# Mutating a minibinder against a Glaciecola DUF1285 protein

The target is a DUF1285 domain-containing protein from an unclassified Glaciecola, or possibly one domain of it.

Target sequence: MLGQLQGSLGKLDLQDYPPVEKWNPPFCGEIPLSIDAAGQWWYDGSLIKRPALVRLFSRVLKREGDQYFLVTPVEKVQINVVDVPLQVVSWERQDNGYISVNTSCDDHVDISIEHPLEMRFNAASQCDIPYIMIRNNLWAKVQQNVYYQLATELDIKAERAWLQSGDYYADFGPVVE

Starting minibinder: MSKKEKLELKKKQLKYLINLLEFFLNNISTIDKELREEIKKLKKDFEEDLKEAEIEEKKAEKQ

This is the structural model for those sequences.
């Protein structure tokens, strides 16, 4: 089991990523904690301003279907996530050809078959924007400035736009007039 | 929701948050000293909120 999780997350920093997938605690109810469409965390209507605290809470996120929870080995509590819990805030093309991304919660992954990119309709922007699977079926929305930068990396083939990251190709959809 | 139901829910939510913060303090070794103190302060703030909710619950029971 740990080998499969380490393979899914690459070389894990086990000191920074607790093994939430191993925990199957009882559901203990809902707390007034929300992650808004911009990726900001709110407790009872007040913005949580400390990035290190937000990053720490994000390490114990667990997704079950369309519901999101914070978990420990003994408790599972439901939170509200308006869109997705994470945001991609920067990117870099690596020497090996993969595109690496960083999230606002300091996750670092390569866009790849293990961390796929999907174009999804975003209600706030009223268009399809890229989302990336970061870990454990937790997805990040690519921020607008990063999306525009990634768009300069697209290849057009057969009237579709593709983003190549190493040997992985992400479909950005049809090229429109 | 009634006032009693709101107070009971608030107490339950605060207890979960306090437990989560205690979990971080006891089990996550990558928390630096500054963040650890922030978590302790937040936990103390929630503990004070829990005490206030318990006081209000006792007042409502006496009516």
């Amino acid at each position: 089991m740990l080998g499969q999780l380490q393979g899914s997350l690459g070389k894990l920093d086990l000191q920074d990523y607790p093994p939430v997938e191993k925990w199957n605690p009882p559901f203990c109810g809902e707390i007034p904690l929300s992650i808004d469409a911009a990726g900001q965390w709110w407790y009872d209507g007040s913005l949580i301003k400390r990035p290190a605290l937000v990053r720490l809470f994000s390490r114990v996120l667990k997704r079950e279907g369309d519901q999101y929870f914070l978990v420990t080995p003994v408790e599972k509590v439901q939170i509200n996530v308006v869109d997705v819990p994470l945001q991609v805030v920067s990117w870099e093309r690596q020497d090996n050809g993969y595109i690496s991304v960083n999230t606002s919660c300091d996750d670092h992954v390569d866009i790849s078959i293990e961390h796929p990119l999907e174009m999804r309709f975003n209600a706030a922007s009223q268009c399809d924007i890229p989302y990336i699977m970061i870990r454990n079926n937790l997805w990040a929305k690519v921020q607008q400035n990063v999306y525009y930068q990634l768009a300069t990396e697209l290849d057009i083939k057969a009237e579709r736009a593709w983003l190549q990251s190493g040997d992985y190709y992400a479909d950005f959809g049809p090229v429109v007039e | 929701m009634s006032k009693k139901e709101k107070l009971e829910l608030k107490k339950k939510q605060l207890k979960y948050l306090i437990n989560l913060l205690e979990f971080f303090l006891n089990n996550i070794s990558t928390i630096d000293k500054e963040l650890r103190e922030e978590i302790k302060k937040l936990k103390k703030d929630f503990e004070e909120d829990l005490k206030e909710a318990e006081i209000e619950e006792k007042k409502a029971e006496k009516q």

All structures here are predicted, and every effect on binding is computed from those models rather than measured.

## 1. Q13L + F24I

Q13L + F24I underperforms badly in silico, yielding no reliable complex. In the starting design, our reference, both positions sit on the binder's first helix. Q13 hydrogen-bonds to the backbone of target E30, while F24 rests against target L56, F57 and V60. Leucine cannot make that bond and isoleucine offers less surface, so either could be responsible.

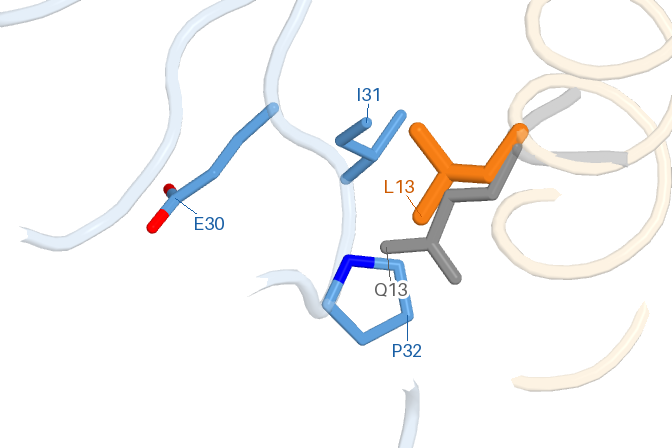
Q13L beside target E30, I31 and P32, with the variant laid onto the reference pose (old side chain gray, new orange, target blue). The close-ups each come from a single predicted structure, whose polar contacts are dashed; the text counts only contacts that most of the models share.

## 2. Y16V + N19D

With Y16V + N19D, predicted binding is essentially unchanged. Valine keeps the tyrosine's contact with target V77 but gives up target I31 and a hydrogen bond to the backbone of target C28. Aspartate replaces a hydrogen bond to target E75 with a nearby like charge. Both look unfavorable, yet the pair is tolerated.

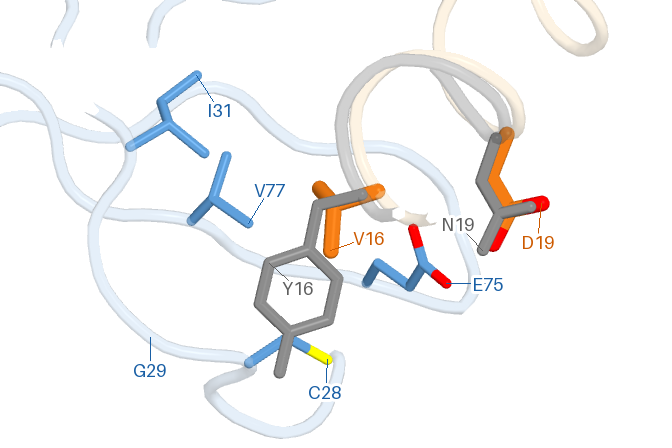
Y16V + N19D near target C28, I31, E75 and V77.

## 3. K12L + E38Q

Predicted binding is sharply reduced by K12L + E38Q. K12 only grazes target C28, and leucine finds no lasting partner. On the second helix, Q38 lies against target R50, which the glutamate only brushed. Losing a negative charge near arginine may matter, but the contacts hardly explain so large a drop.

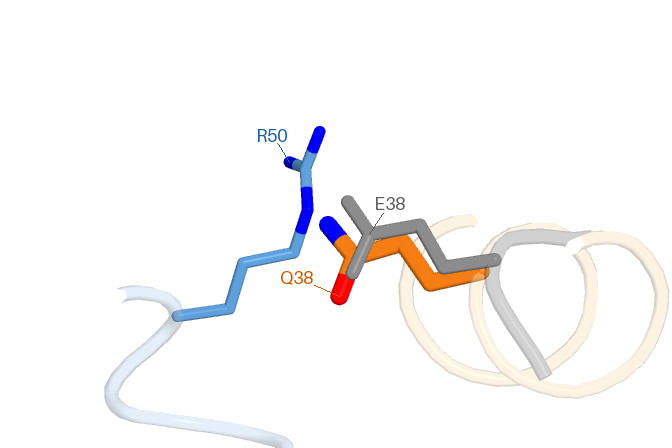
E38Q next to target R50.

## 4. Q13K + I39Q

Q13K + I39Q underperforms severely in silico, and no dependable binding mode emerges. Lysine replaces the amide that bonds to the backbone of target E30, while glutamine puts a polar group where I39 meets target L56. Either could unsettle the interface.

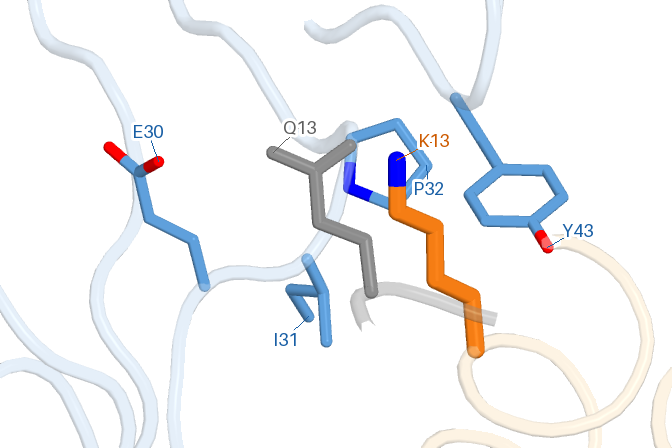
Q13K with target E30, I31, P32 and Y43.

## 5. L17P + T30S + E34M

For L17P + T30S + E34M, predicted binding is greatly reduced. Proline keeps the leucine's contact with target Y43 but loses target I31. In the binder's loop, serine hydrogen-bonds to target D13 and L14 in place of Q15, and position 34 stays off the interface. Proline is the natural suspect, since it disrupts the backbone hydrogen bonding of a helix.

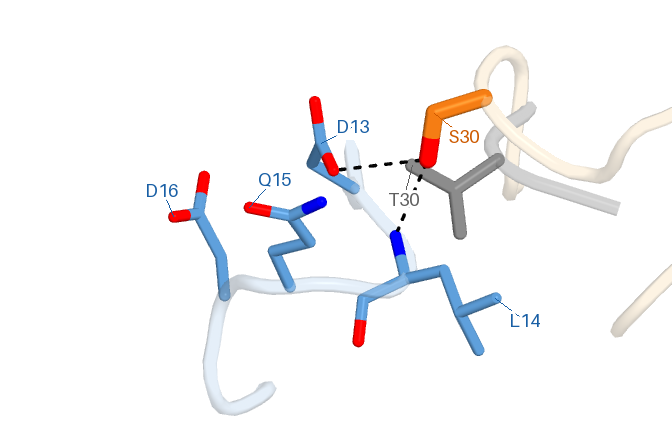
T30S beside target D13, L14, Q15 and D16.

## 6. Y16V + N19R

Y16V + N19R outperforms the reference in silico. Valine again touches only target V77, while arginine turns the hydrogen bond with target E75 into a salt bridge. Binder E38 also settles against target R50.

Variant 2 differs only in having aspartate at 19, so arginine's advantage over it is isolated and plausibly comes from complementing the glutamate's charge. Both mutations carry forward into the new reference.

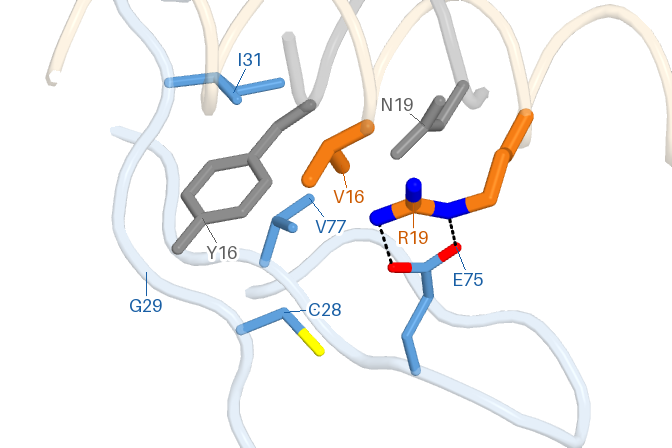
Y16V + N19R near target C28, I31, E75 and V77.

## 7. K12F + I28F

K12F + I28F reduces predicted binding. F12 reaches target C28 and G29, where lysine had no stable contact. In the loop, I28 only skimmed the target, whereas F28 lies against target L12, D13, P18, L56 and R59. Binder I31 shifts from target L56 to D13. With so much added contact, the decline has no obvious explanation.

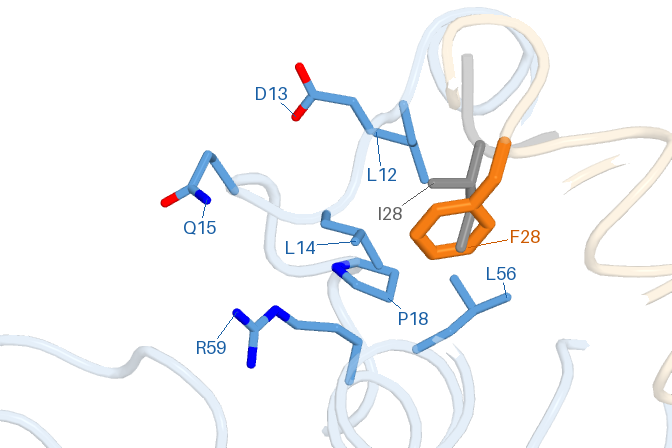
I28F among target L12, D13, P18, L56 and R59.

## 8. Q13R + L35M

Q13R + L35M underperforms by a wide margin in silico. Arginine preserves the bond to the backbone of target E30 and the packing against target I31 and P32. Methionine, like leucine, touches target A52 and L53. The contacts leave this unexplained, though both side chains are more flexible and may cost more to hold in place.

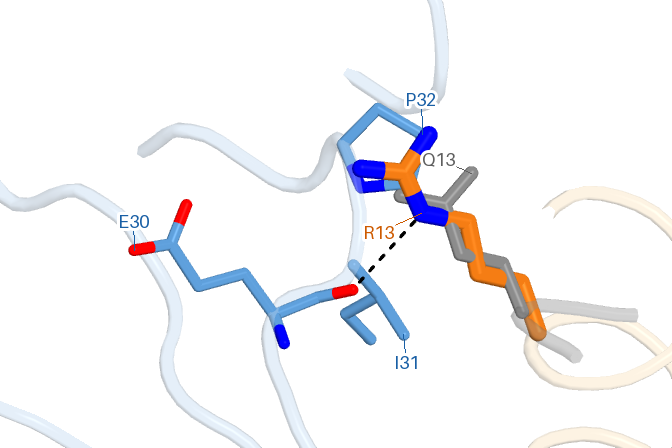
Q13R beside target E30, I31 and P32.

## 9. R19K + L20F + F46Y

Predicted binding falls steeply with R19K + L20F + F46Y. Lysine touches target E75 but loses the salt bridge, so a positive charge alone does not secure it. F20 leaves target F57 for L70, V71, T72 and V77, perhaps because the ring cannot fit where leucine sat. Y46 keeps the contact with target Y43.

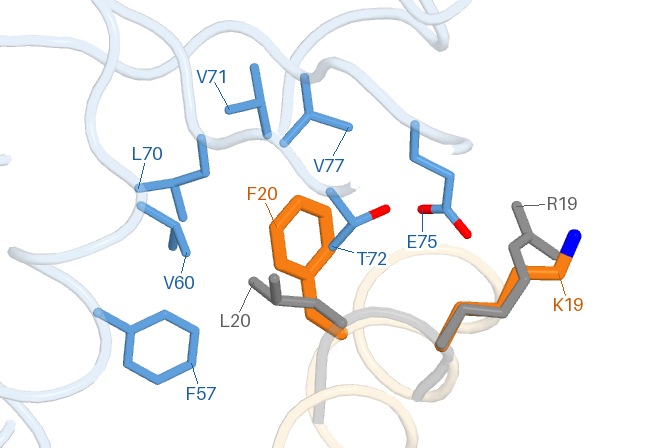
L20F + R19K with target F57, L70, V71, T72, E75 and V77.

## 10. I28F + I31L

I28F + I31L leaves predicted binding about where it was. F28 again spreads across target L12, D13, P18 and L56. Leucine at 31 keeps the isoleucine's contact with target L56 and adds target D13 and L14. The binder's loop accommodates the ring, but the extra packing brings no net benefit.

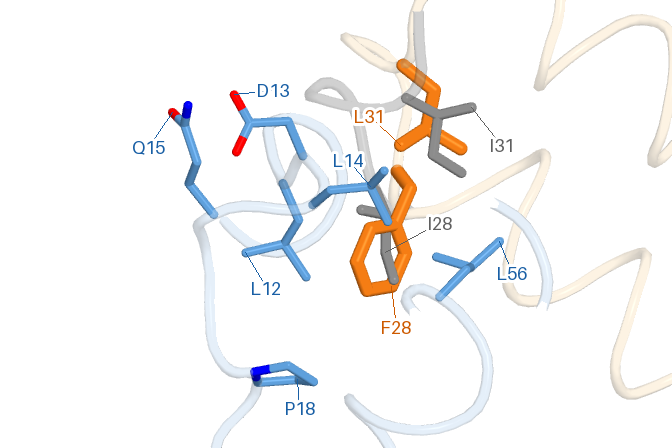
I28F + I31L against target L12, D13, L14, P18 and L56.

## 11. N27R + I28Y + S29N

N27R + I28Y + S29N underperforms in silico. Replacing two loosely engaged residues, R27 forms a salt bridge with target D16 and Y28 hydrogen-bonds to its backbone. However, N29 loses the serine's bond to target D13, and the binder shifts, parting its I31 from target L56 and its L35 from target L53. The new polar contacts may not repay that lost hydrophobic packing.

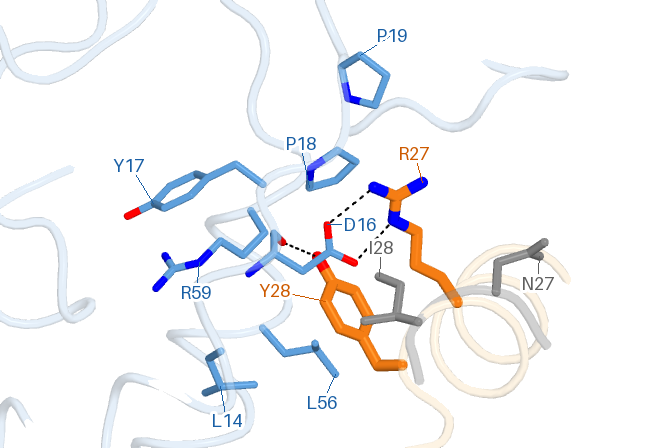
I28Y + N27R near target D16, P18 and L56.

## 12. Q13L + R19F + S29P

With Q13L + R19F + S29P, predicted binding is drastically reduced and the binder cannot be placed with confidence. Each mutation removes a polar link to the target: Q13 to the E30 backbone, R19 to E75, and S29 to D13. None of the replacement side chains can hydrogen-bond.

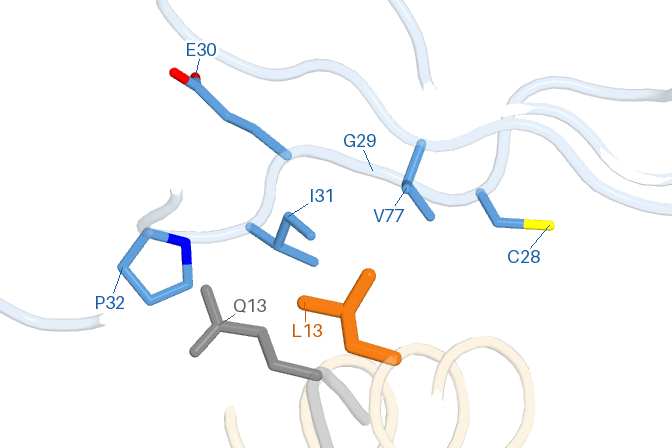
Q13L with target C28, E30, I31 and P32.

## 13. L14I + R19F

L14I + R19F falls far short of the reference in silico. Position 14 loses only a glancing contact with target Y43. F19 lies against target T72, V74 and E75 but cannot pair with the glutamate's charge. That is the likelier cost, and a new salt bridge from binder E34 to target R50 does not rescue the variant.

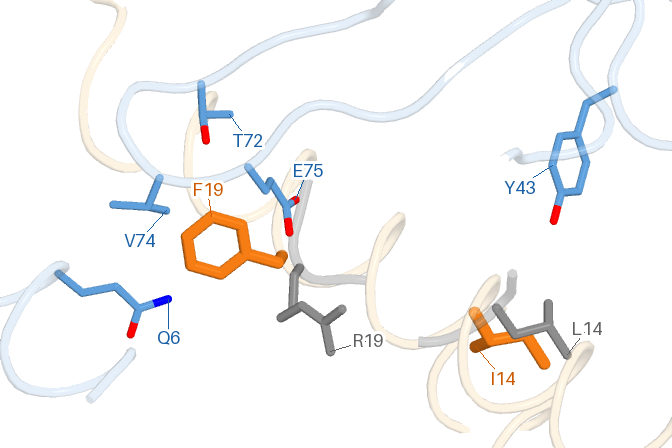
R19F + L14I with target Y43, T72, V74 and E75.

## 14. F24L + L42F + F46A

Predicted binding is reduced for F24L + L42F + F46A. Leucine at 24 keeps target L56 and F57 but no longer reaches V60. On the second helix, A46 lets go of target Y43, while F42 grows from a light touch on target L53 to cover Y43, L53 and F57. The new ring apparently cannot make up for the two removed.

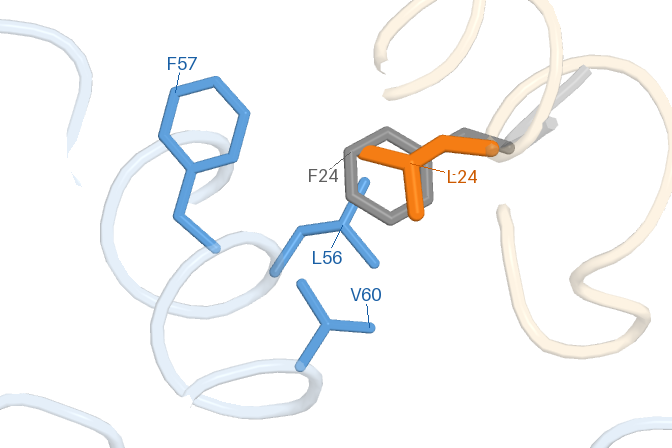
F24L against target L56, F57 and V60.

## 15. V16F + L17M + I28F

V16F + L17M + I28F improves predicted binding. F16 adds target I31 and E75 to the valine's contact with V77, and M17 reaches target F57 as well as Y43. F28 covers target L12, D13, P18 and L56, while binder N27 and S29 gain backbone hydrogen bonds to target L12. Binder I31 leaves target L56.

I28F brought no gain in variants 7 and 10, so fuller hydrophobic packing at 16 and 17 may be what helps, though no mutation is isolated. All three carry forward into the new reference.

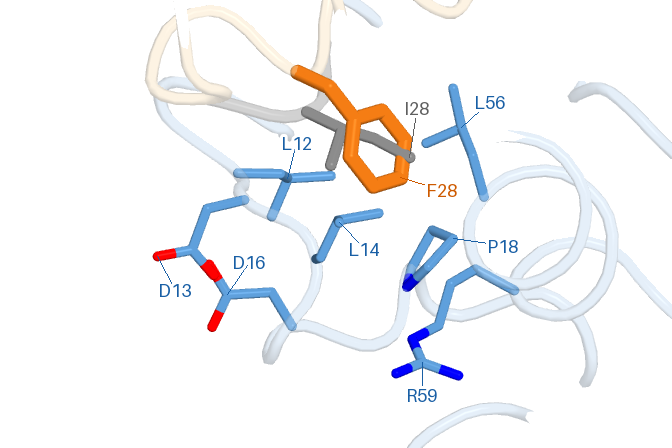
I28F among target L12, D13, P18 and L56.

## 16. R19E + F24Y + I31Y

R19E + F24Y + I31Y underperforms heavily in silico. Glutamate replaces the salt bridge to target E75 with a like charge. Y24 hydrogen-bonds to the backbone of target L56 but loses F57, and Y31 drops the contact with target D13. Binder F23 and F28 also lose packing. Since variant 2 tolerated an acid at 19, repulsion may be only part of the story.

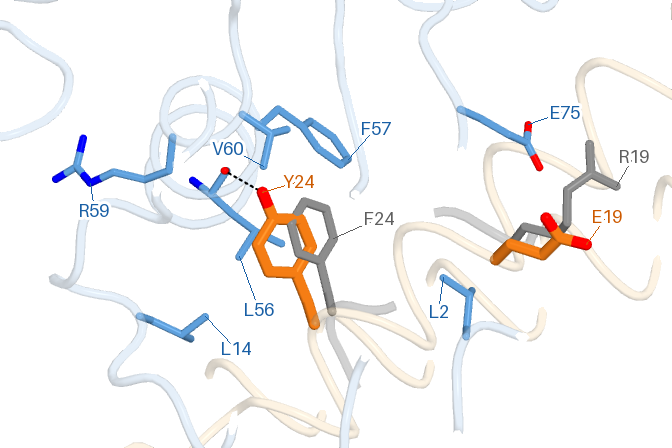
F24Y + R19E with target L56, F57, V60 and E75.

## 17. S29G + T30N + D49R

Predicted binding holds roughly steady with S29G + T30N + D49R. The loop's hydrogen bonds to target L12 disappear, leaving G29 and N30 in faint contact, and the formerly detached position 49 merely brushes target Y43 and S46. New packing, including binder L42 against target F57, may compensate, or those loop bonds may be worth little.

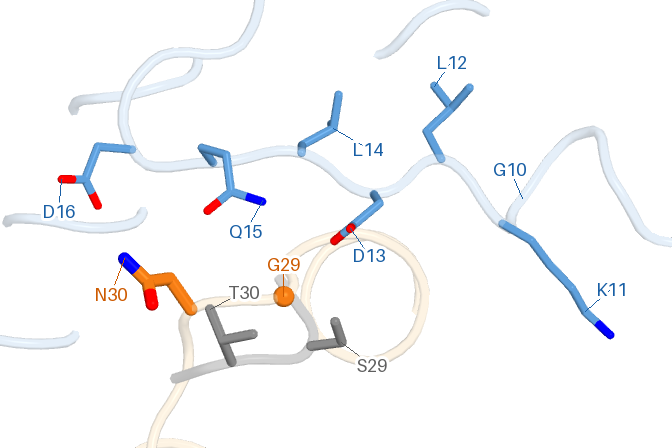
T30N + S29G along target G10 to D16.

## 18. K12F + N26D + E34D

K12F + N26D + E34D performs on par with the reference in silico. F12 trades the hydrogen bond that lysine now makes to the backbone of target C28 for packing against target C28 and G29. Position 26 stays marginal and 34 has no lasting contact, consistent with their tolerance here.

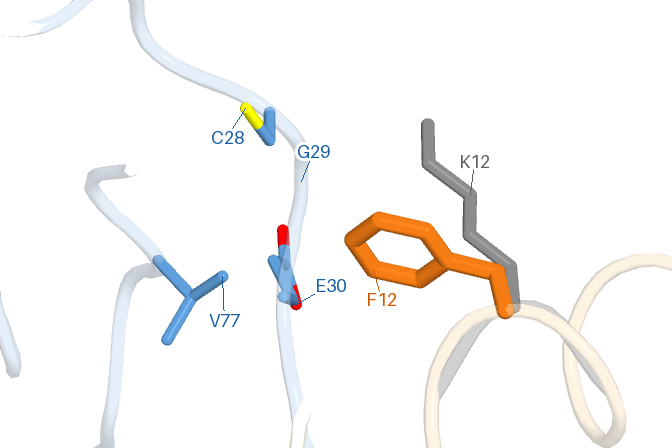
K12F near target C28, G29 and E30.

## 19. L20Q + L21I + L35H

Under L20Q + L21I + L35H, predicted binding is much reduced. Q20 still meets target F57 but brings a polar amide to it, and I21 almost loses that contact. H35 keeps target A52 while losing L14 and L53. The salt bridge from binder E38 to target R50 also goes. Poorer cover of the hydrophobic surface is a plausible cause.

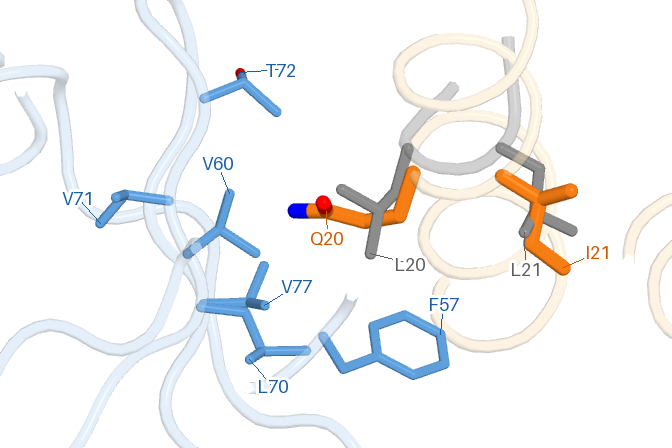
L20Q + L21I near target F57, V60 and L70.

## The best design

Variant 15 is the best overall. It carries Y16F + L17M + N19R + I28F relative to the start and outperforms it in silico, with a confidently modelled interface.

Final sequence: MSKKEKLELKKKQLKFMIRLLEFFLNNFSTIDKELREEIKKLKKDFEEDLKEAEIEEKKAEKQ

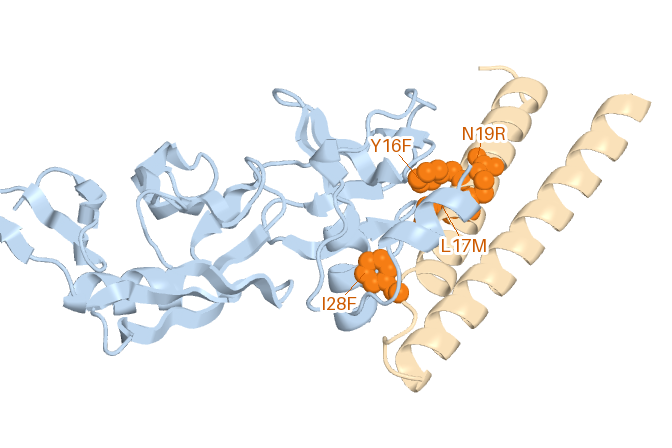
The final complex, with the target pale blue, the binder pale orange and side chains that differ from the start as orange spheres.

## What this target wants

The predictions favor broad hydrophobic cover of the target helix bearing A52, L53, L56, F57 and V60. The binder supplies it with phenylalanine at 24, methionine at 17, leucines at 20, 21 and 35, and isoleucine at 39. Around this core, F16 meets target I31 and V77, F23 meets target W23 and P73, and F46 meets target Y43. F28 spans target P18 and L56, though its own contribution is uncertain.

They also favor two polar anchors on the binder: arginine at 19, paired with target E75, and glutamine at 13, bonded to the backbone of target E30. Every variant replacing Q13 does far worse in silico, although each has other mutations too. Binder E38, opposite target R50, looks worth keeping on thinner evidence, while positions 26, 29, 30, 34 and 49 tolerate some change.

With the caveat that mutations came in groups, the models argue against proline within the first helix, polar residues in the hydrophobic core, a smaller side chain at 24, and phenylalanine at 19 or 20. Extra contacts alone are a poor guide to predicted binding, especially when they displace existing ones.